Scientist: How does a small helical binder cover exposed leucines, methionine and aromatic rings while accommodating the charged and polar groups beside them? That is the problem at this site on an HTH marR-type domain-containing protein from Actinomycetes.

The target sequence is: MTKRADDALATSWHELMARYNRLVCRLDRELQAEHGLTSSEFEVLQQLRGSDESLSMSRLGEHAHLTQSALSRLVSKLEAAGLVSRAMCADDRRSVRVCITPAGTERFDAARPTQRAILRDESSECATAAEGLLLPRP

The starting minibinder, 66 residues long, is: PSRLEELYKAFYDFLSEKVKNNPELKRILDNAYEAMLRALEKYGGRPIYAMYTYLRKSKPIYDFLQ

Folding the sequences together gives this model.
């Protein structure tokens, strides 16, 4: 009973993650084609756009839910593109802070409707396939 | 609770056992679950945003368990 329920949960979770990976693939393809951003870069810009001040790399990683190594690579790419800028905390030289630039704000604001439309489209019958792993009736 | 909430609670309990000996992944899981609950409350009738939030935030756990 418990072992069989755990196997079903593991299967359901893997199916949802497979669907999530396909969604991310679509986001990456369409955001890159139309706005030059991956889905992870969009998420980083979204967190920075929503802040009145810079965010530390630690806090940014928490908000974007990225490892510090993945985040460092993304921030470096965004900075090279002029979309974000690094700053050092004067009181803590080991604390790296990141802020969005005007160009980054423009890029995010232009990309946001595209990203929201893709997520909204996932509410179609095909978008609920992973939820269909639930029993047909309660 | 809705059937979707029940499913994500079951995922949370299941994943908690898998990462119980990894405090960093456990904290990531807890944050993902809390963010999912907030998204369900905020966006009510649009569960796709809660699902996207949960799956995105739990991706490092998926990568670890692969």
């Amino acid at each position: 009973m418990t072992k069989r329920a755990d196997d079903a949960l593991a299967t359901s979770w893997h199916e949802l993650m497979a669907r999530y990976n396909r969604l991310v693939c679509r986001l990456d393809r369409e955001l890159q084609a139309e706005h030059g951003l991956t889905s992870s870069e969009f998420e980083v810009l979204q967190q920075l756009r929503g802040s009145d001040e810079s965010l530390s790399m630690s806090r940014l990683g928490e908000h974007a839910h990225l490892t510090q190594s993945a985040l460092s690579r993304l921030v470096s790419k965004l900075e090279a593109a002029g979309l974000v800028s690094r700053a050092m905390c004067a009181d803590d030289r080991r604390s790296v802070r990141v802020c969005i630039t005007p160009a980054g704000t423009e890029r995010f604001d232009a990309a946001r409707p595209t990203q929201r439309a893709i997520l909204r489209d996932e509410s179609s019958e095909c978008a609920t396939a992973a939820e269909g792993l639930l029993l047909p009736r309660p | 609770p809705s059937r979707l909430e029940e499913l994500y609670k079951a995922f949370y309990d299941f994943l908690s056992e898998k990462v119980k000996n990894n405090p960093e992944l456990k904290r990531i899981l807890d944050n993902a679950y809390e963010a999912m609950l907030r998204a369900l409350e905020k966006y009510g009738g649009r569960p796709i945003y809660a699902m996207y939030t949960y799956l995105r935030k739990s991706k490092p756990i998926y990568d670890f368990l692969q």

Colleague: Every structure and change in binding here comes from computation, not measurement. Each design is compared with the parent sequence, the best one so far, and substitutions always belong to the binder.

Scientist: What does Pro60Ser/Tyr62Arg do?

Colleague: It is expected to reduce affinity. In helix 3, binder Tyr62 lies against target Trp13, His14 and Met17, while Pro60 has no consistent partner. The variant cannot be placed reliably. Losing the ring may be responsible, but the two substitutions are not separated.

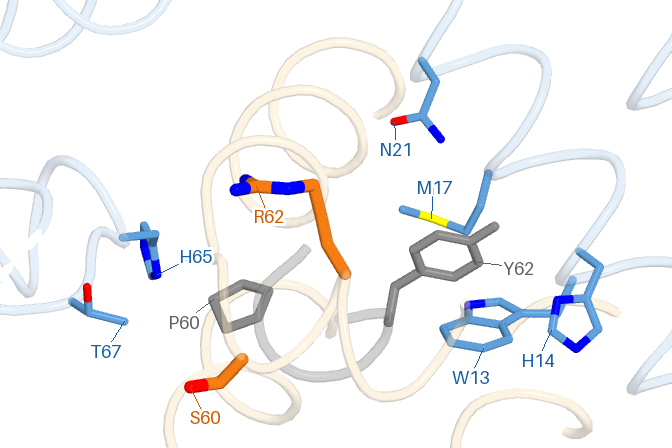
Pro60Ser/Tyr62Arg overlaid on the parent pose, with old side chains gray, new ones orange, and target residues, including Trp13, His14, Met17 and His65, blue. These views use one predicted model apiece and draw its polar contacts as dashes; some don't hold up in repeat predictions, and the text doesn't count them.

Scientist: And Lys57Tyr?

Colleague: Predicted affinity is essentially unchanged. The helix 3 lysine touches and hydrogen-bonds to target His65, whereas tyrosine bonds to the backbone of target His63, perhaps an even trade.

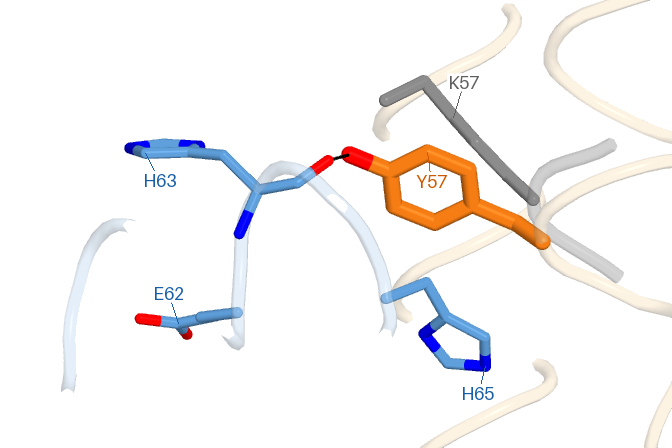
Lys57Tyr beside target Glu62, His63 and His65.

Scientist: How about Arg56Leu?

Colleague: It scores below the parent. Binder Arg56, in helix 3, rests against target Tyr20 and forms a salt bridge with target Glu43. Leucine cannot pair with that charge, which may explain why no dependable binding mode emerges.

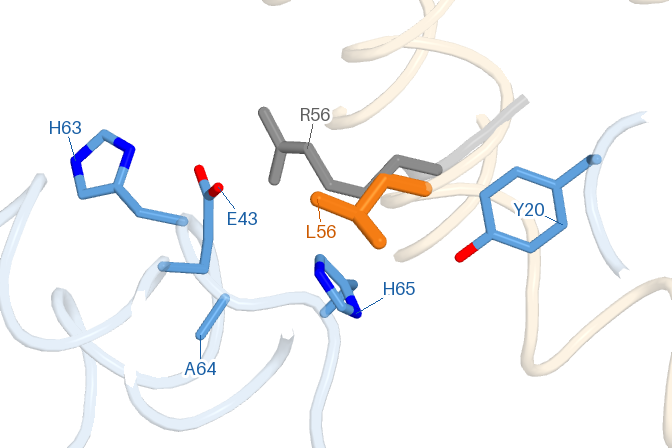
Arg56Leu near target Tyr20 and Glu43.

Scientist: What happens with Leu55Ile?

Colleague: The predicted effect is negative. The helix 3 leucine meets target Leu16, Met17 and Tyr20; with isoleucine, the binder's placement is uncertain. Branching next to the backbone may suit this helical position poorly.

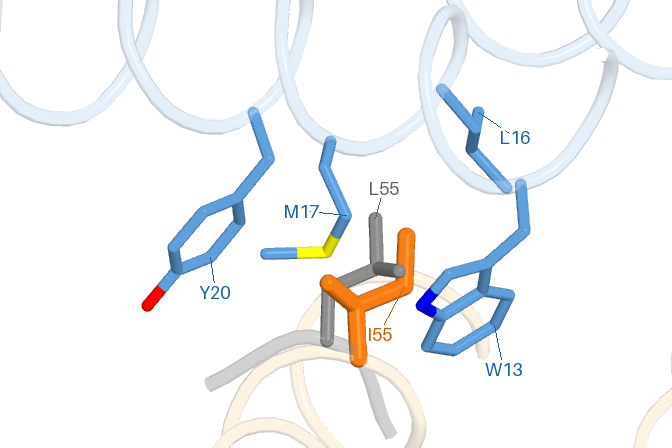
Leu55Ile among target Leu16, Met17 and Tyr20.

Scientist: And Arg3Lys, in helix 1?

Colleague: It scores about level with the parent. Arginine leans on target Leu134, while lysine only grazes target Glu131, suggesting that the original contact contributes little.

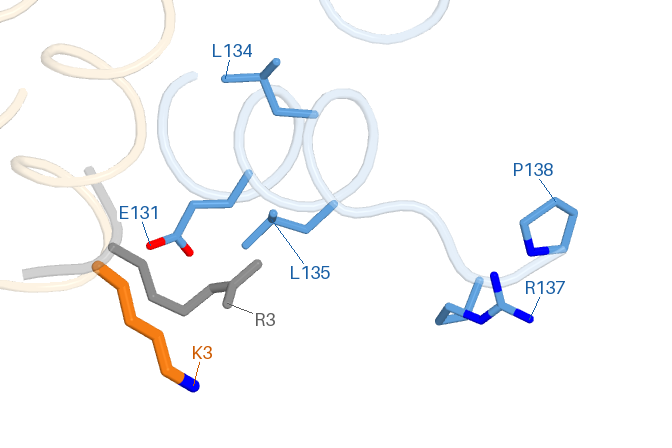
Arg3Lys near target Glu131 and Leu134.

Scientist: What about Phe11Asp?

Colleague: Predicted affinity is lower. From helix 1, phenylalanine nestles among target Leu9, Ser12, Trp13 and Leu16. Aspartate leaves no trustworthy pose, plausibly because it brings a charge that is costly to bury against this largely nonpolar patch.

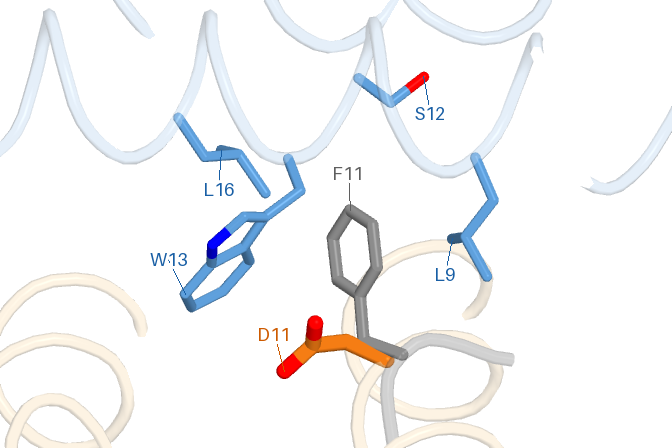
Phe11Asp facing target Leu9, Ser12, Trp13 and Leu16.

Scientist: How does Ile48Leu/Arg56Leu fare?

Colleague: It is inferior by the score. Binder Ile48, in helix 3, originally touches target Glu122, and Arg56 pairs with target Glu43. The new contacts are uncertain. Since Arg56Leu is unfavorable alone, this says little about Ile48Leu.

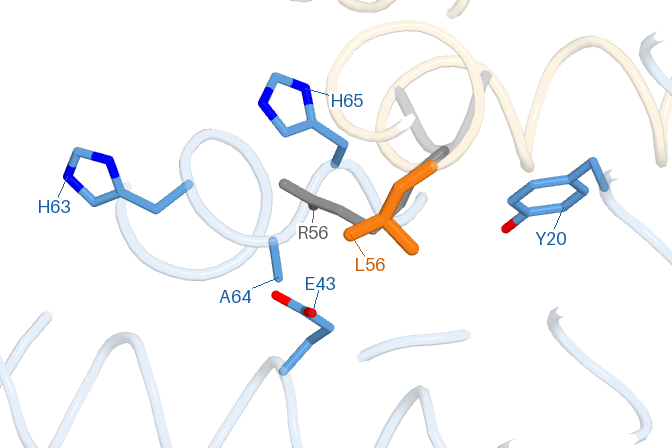
Arg56Leu from this pair, near target Tyr20 and Glu43.

Scientist: And Ala10Glu?

Colleague: The predicted effect is neutral. Both side chains reach target Leu9 from helix 1, so glutamate may keep that contact while leaving its charge in water.

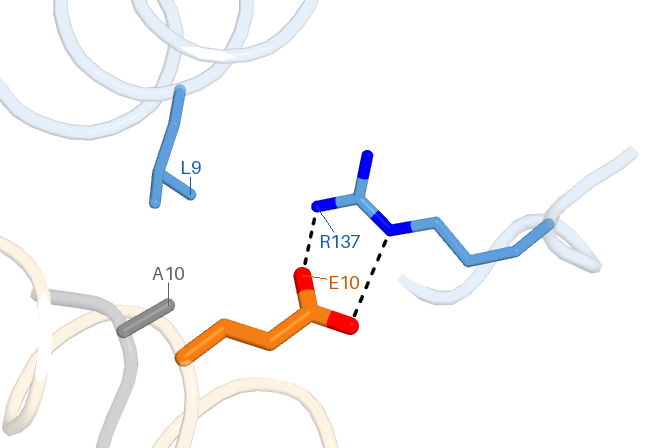
Ala10Glu with target Leu9 and Arg137.

Scientist: What does Tyr62Pro do?

Colleague: It is expected to reduce affinity. The ring covering target Trp13, His14 and Met17 is gone, and no convincing arrangement is found. Proline can also disturb a helix, but ring loss is common to both replacements tried here.

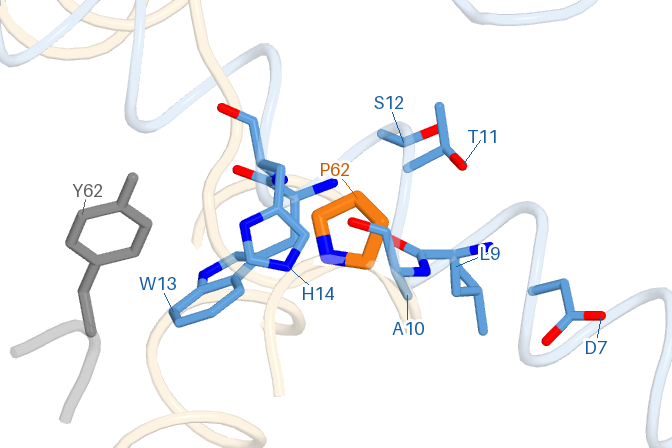
Tyr62Pro overlaid on the parent pose, with target Trp13 and His14.

Scientist: How about Leu55Tyr?

Colleague: Predicted affinity stays about the same. Tyrosine keeps target Met17 and Tyr20, gives up Leu16, reaches Val24 and hydrogen-bonds to Asn21. Binder Ile48 and Met51 also take over from Arg56 and Lys59 against target Tyr20, so gains and losses may cancel.

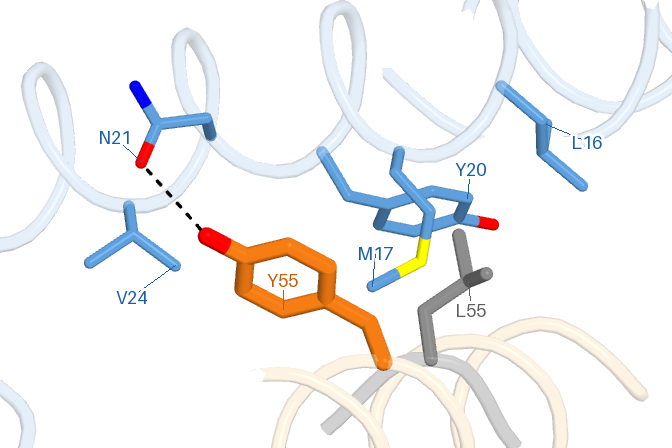
Leu55Tyr among target Met17, Tyr20, Asn21 and Val24.

Scientist: And Lys57Gln?

Colleague: It is comparable by the score, so the start remains the parent sequence. Glutamine loses the hydrogen bond to target His65, merely brushing it and His63, while binder Phe14 gains target Asp6. That bond appears dispensable.

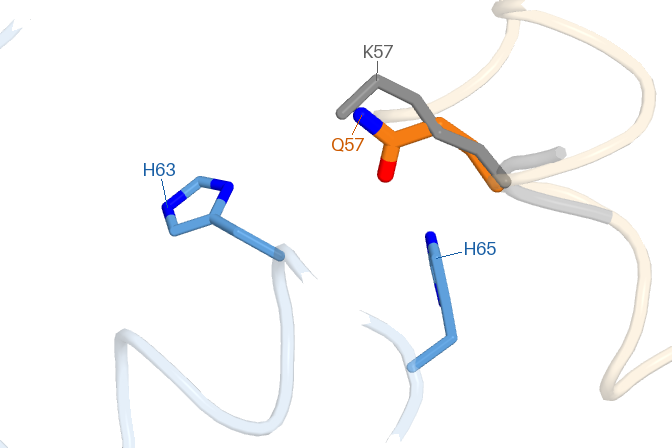
Lys57Gln beside target His63 and His65.

Scientist: What happens with Leu4Val/Tyr54Trp?

Colleague: The pair is expected to enhance affinity and is carried forward. Position 4, in helix 1, has no lasting target contact before or after. In helix 3, tryptophan skims target Trp13, where tyrosine had no steady partner. Elsewhere, binder Phe14 meets target Asp6, binder Pro60 meets target His65, and Tyr43 in binder helix 2 hydrogen-bonds to target Arg116. The benefit may be indirect, and neither substitution can be credited alone.

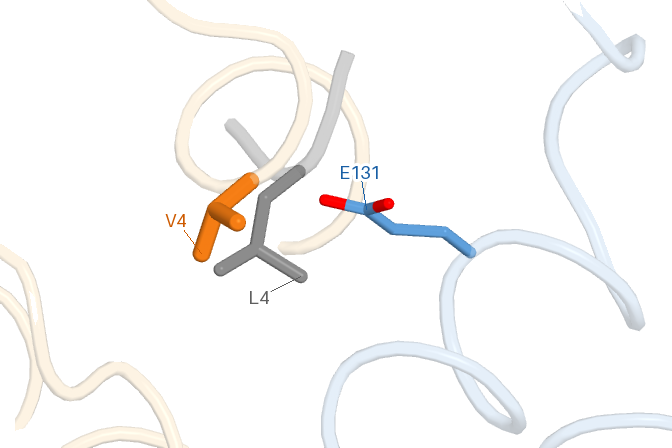
Leu4Val from this pair, with target Glu131.

Scientist: What about Phe14Tyr?

Colleague: Predicted affinity hardly moves. Either ring reaches from helix 1 to target Asp6 and Leu9, and the hydroxyl apparently adds nothing.

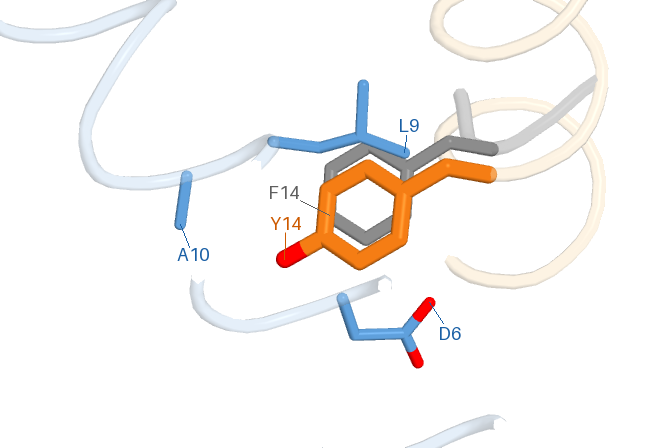
Phe14Tyr near target Asp6, Leu9 and Ala10.

Scientist: And Leu55Gly?

Colleague: Predicted affinity is higher, making this the parent sequence. Leucine's packing against target Leu16, Met17 and Tyr20 dwindles to glancing contact with the latter two. However, binder Tyr8 and Met51 now reach target Leu16, and Met51 also meets target Tyr20. Binder Arg27 loses its salt bridge to target Glu62, while binder Tyr52 and Lys59 leave target Leu119 and Met17, respectively. Glycine usually destabilizes helices, but here it may let neighbors settle closer. Given the isoleucine and tyrosine outcomes, the surrounding fit seems to matter more than size alone.

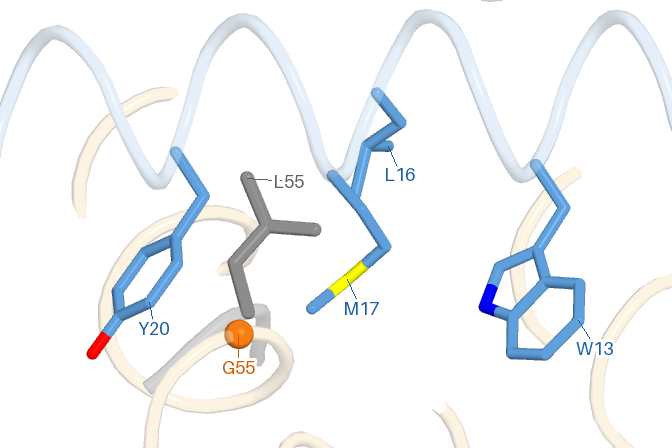
Leu55Gly facing target Leu16, Met17 and Tyr20.

Scientist: How does Tyr62Trp fare?

Colleague: It scores roughly even with the parent. Tryptophan still covers target Trp13, His14 and Met17, though it lacks tyrosine's hydrogen bond to His14. Aromatic packing is probably the main requirement.

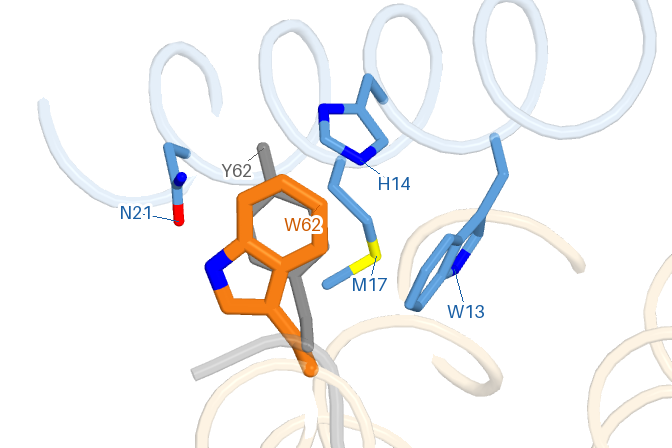
Tyr62Trp against target Trp13, His14 and Met17.

Scientist: And Ala10Phe/Pro47Arg?

Colleague: No appreciable change in affinity is expected, so neither is kept. Phenylalanine touches target Leu9, as alanine does. In helix 3, arginine replaces an unengaged proline and forms a salt bridge with target Glu131, while binder Tyr49 gains target Arg116. The contacts do not explain the lack of benefit.

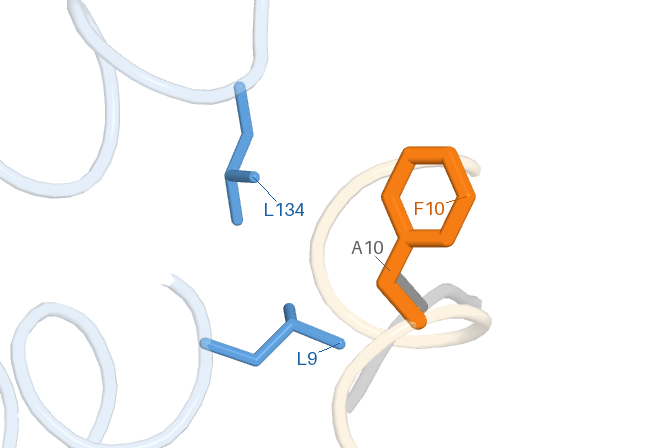
Ala10Phe from this pair, near target Leu9 and Leu134.

Scientist: What does Leu15Lys/Lys57Ser do?

Colleague: Predicted affinity is far lower. Binder position 15, in helix 1, still touches target Trp13, and position 57 still touches target His65. Binder Trp54 settles onto target Trp13, but binder Ile48 and Tyr52 lose packing against target Leu119 and Glu43, respectively. Because position 57 tolerates other replacements, a charge beside the target's tryptophan is the likelier cause, though it is not tested alone.

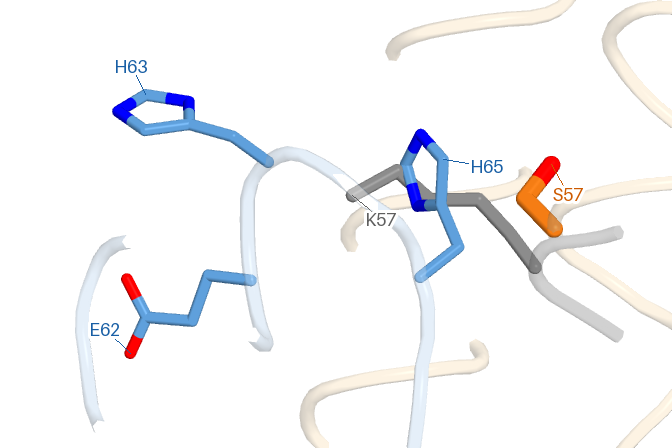
Lys57Ser from this pair, beside target Glu62, His63 and His65.

Scientist: How about Lys57His?

Colleague: The predicted effect is positive, and the substitution is kept. Lysine rests on target His65, whereas histidine only lightly contacts target Glu62, His63 and His65. Binder Tyr49 gains target Arg116, but that also occurs with the neutral Ala10Phe/Pro47Arg, so the contacts leave the gain unexplained.

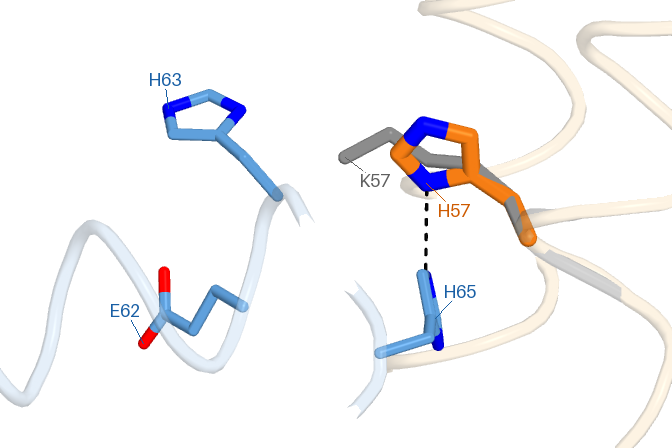
Lys57His beside target Glu62, His63 and His65.

Scientist: Which design is best overall?

Colleague: Leu4Val/Tyr54Trp/Leu55Gly/Lys57His scores far above the start, with a confidently modelled interface.

Its sequence is: PSRVEELYKAFYDFLSEKVKNNPELKRILDNAYEAMLRALEKYGGRPIYAMYTWGRHSKPIYDFLQ

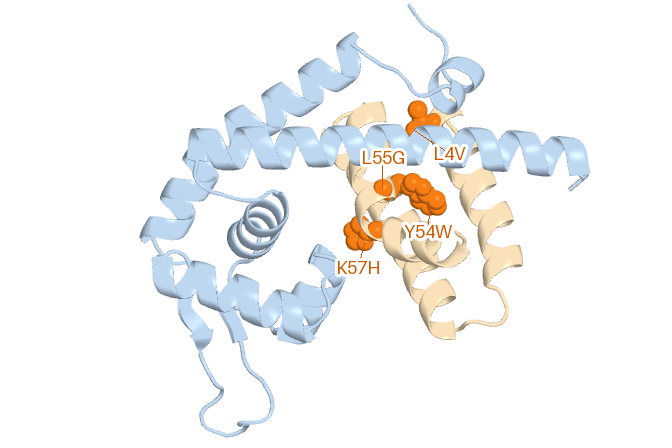
The whole final complex, with the target pale blue, the binder pale orange, and side chains that differ from the start as orange spheres.

Scientist: So what does this target want from a binder?

Colleague: The predictions favor aromatic rings at binder positions 11 and 62, covering the helix around target Trp13, and arginine at 56 to pair with target Glu43. A nonpolar residue at 15 probably helps. Binder Tyr52 also spans target Tyr20, Leu23 and Leu27 and hydrogen-bonds to Glu43, though no substitution tests it.

Around that core, they favor glycine at binder position 55, histidine at 57, and valine at 4 together with tryptophan at 54. Positions 3, 10 and 14 tolerate the replacements tried. The predictions argue against charge at 11 and probably 15, isoleucine at 55, leucine at 56, and losing the ring at 62.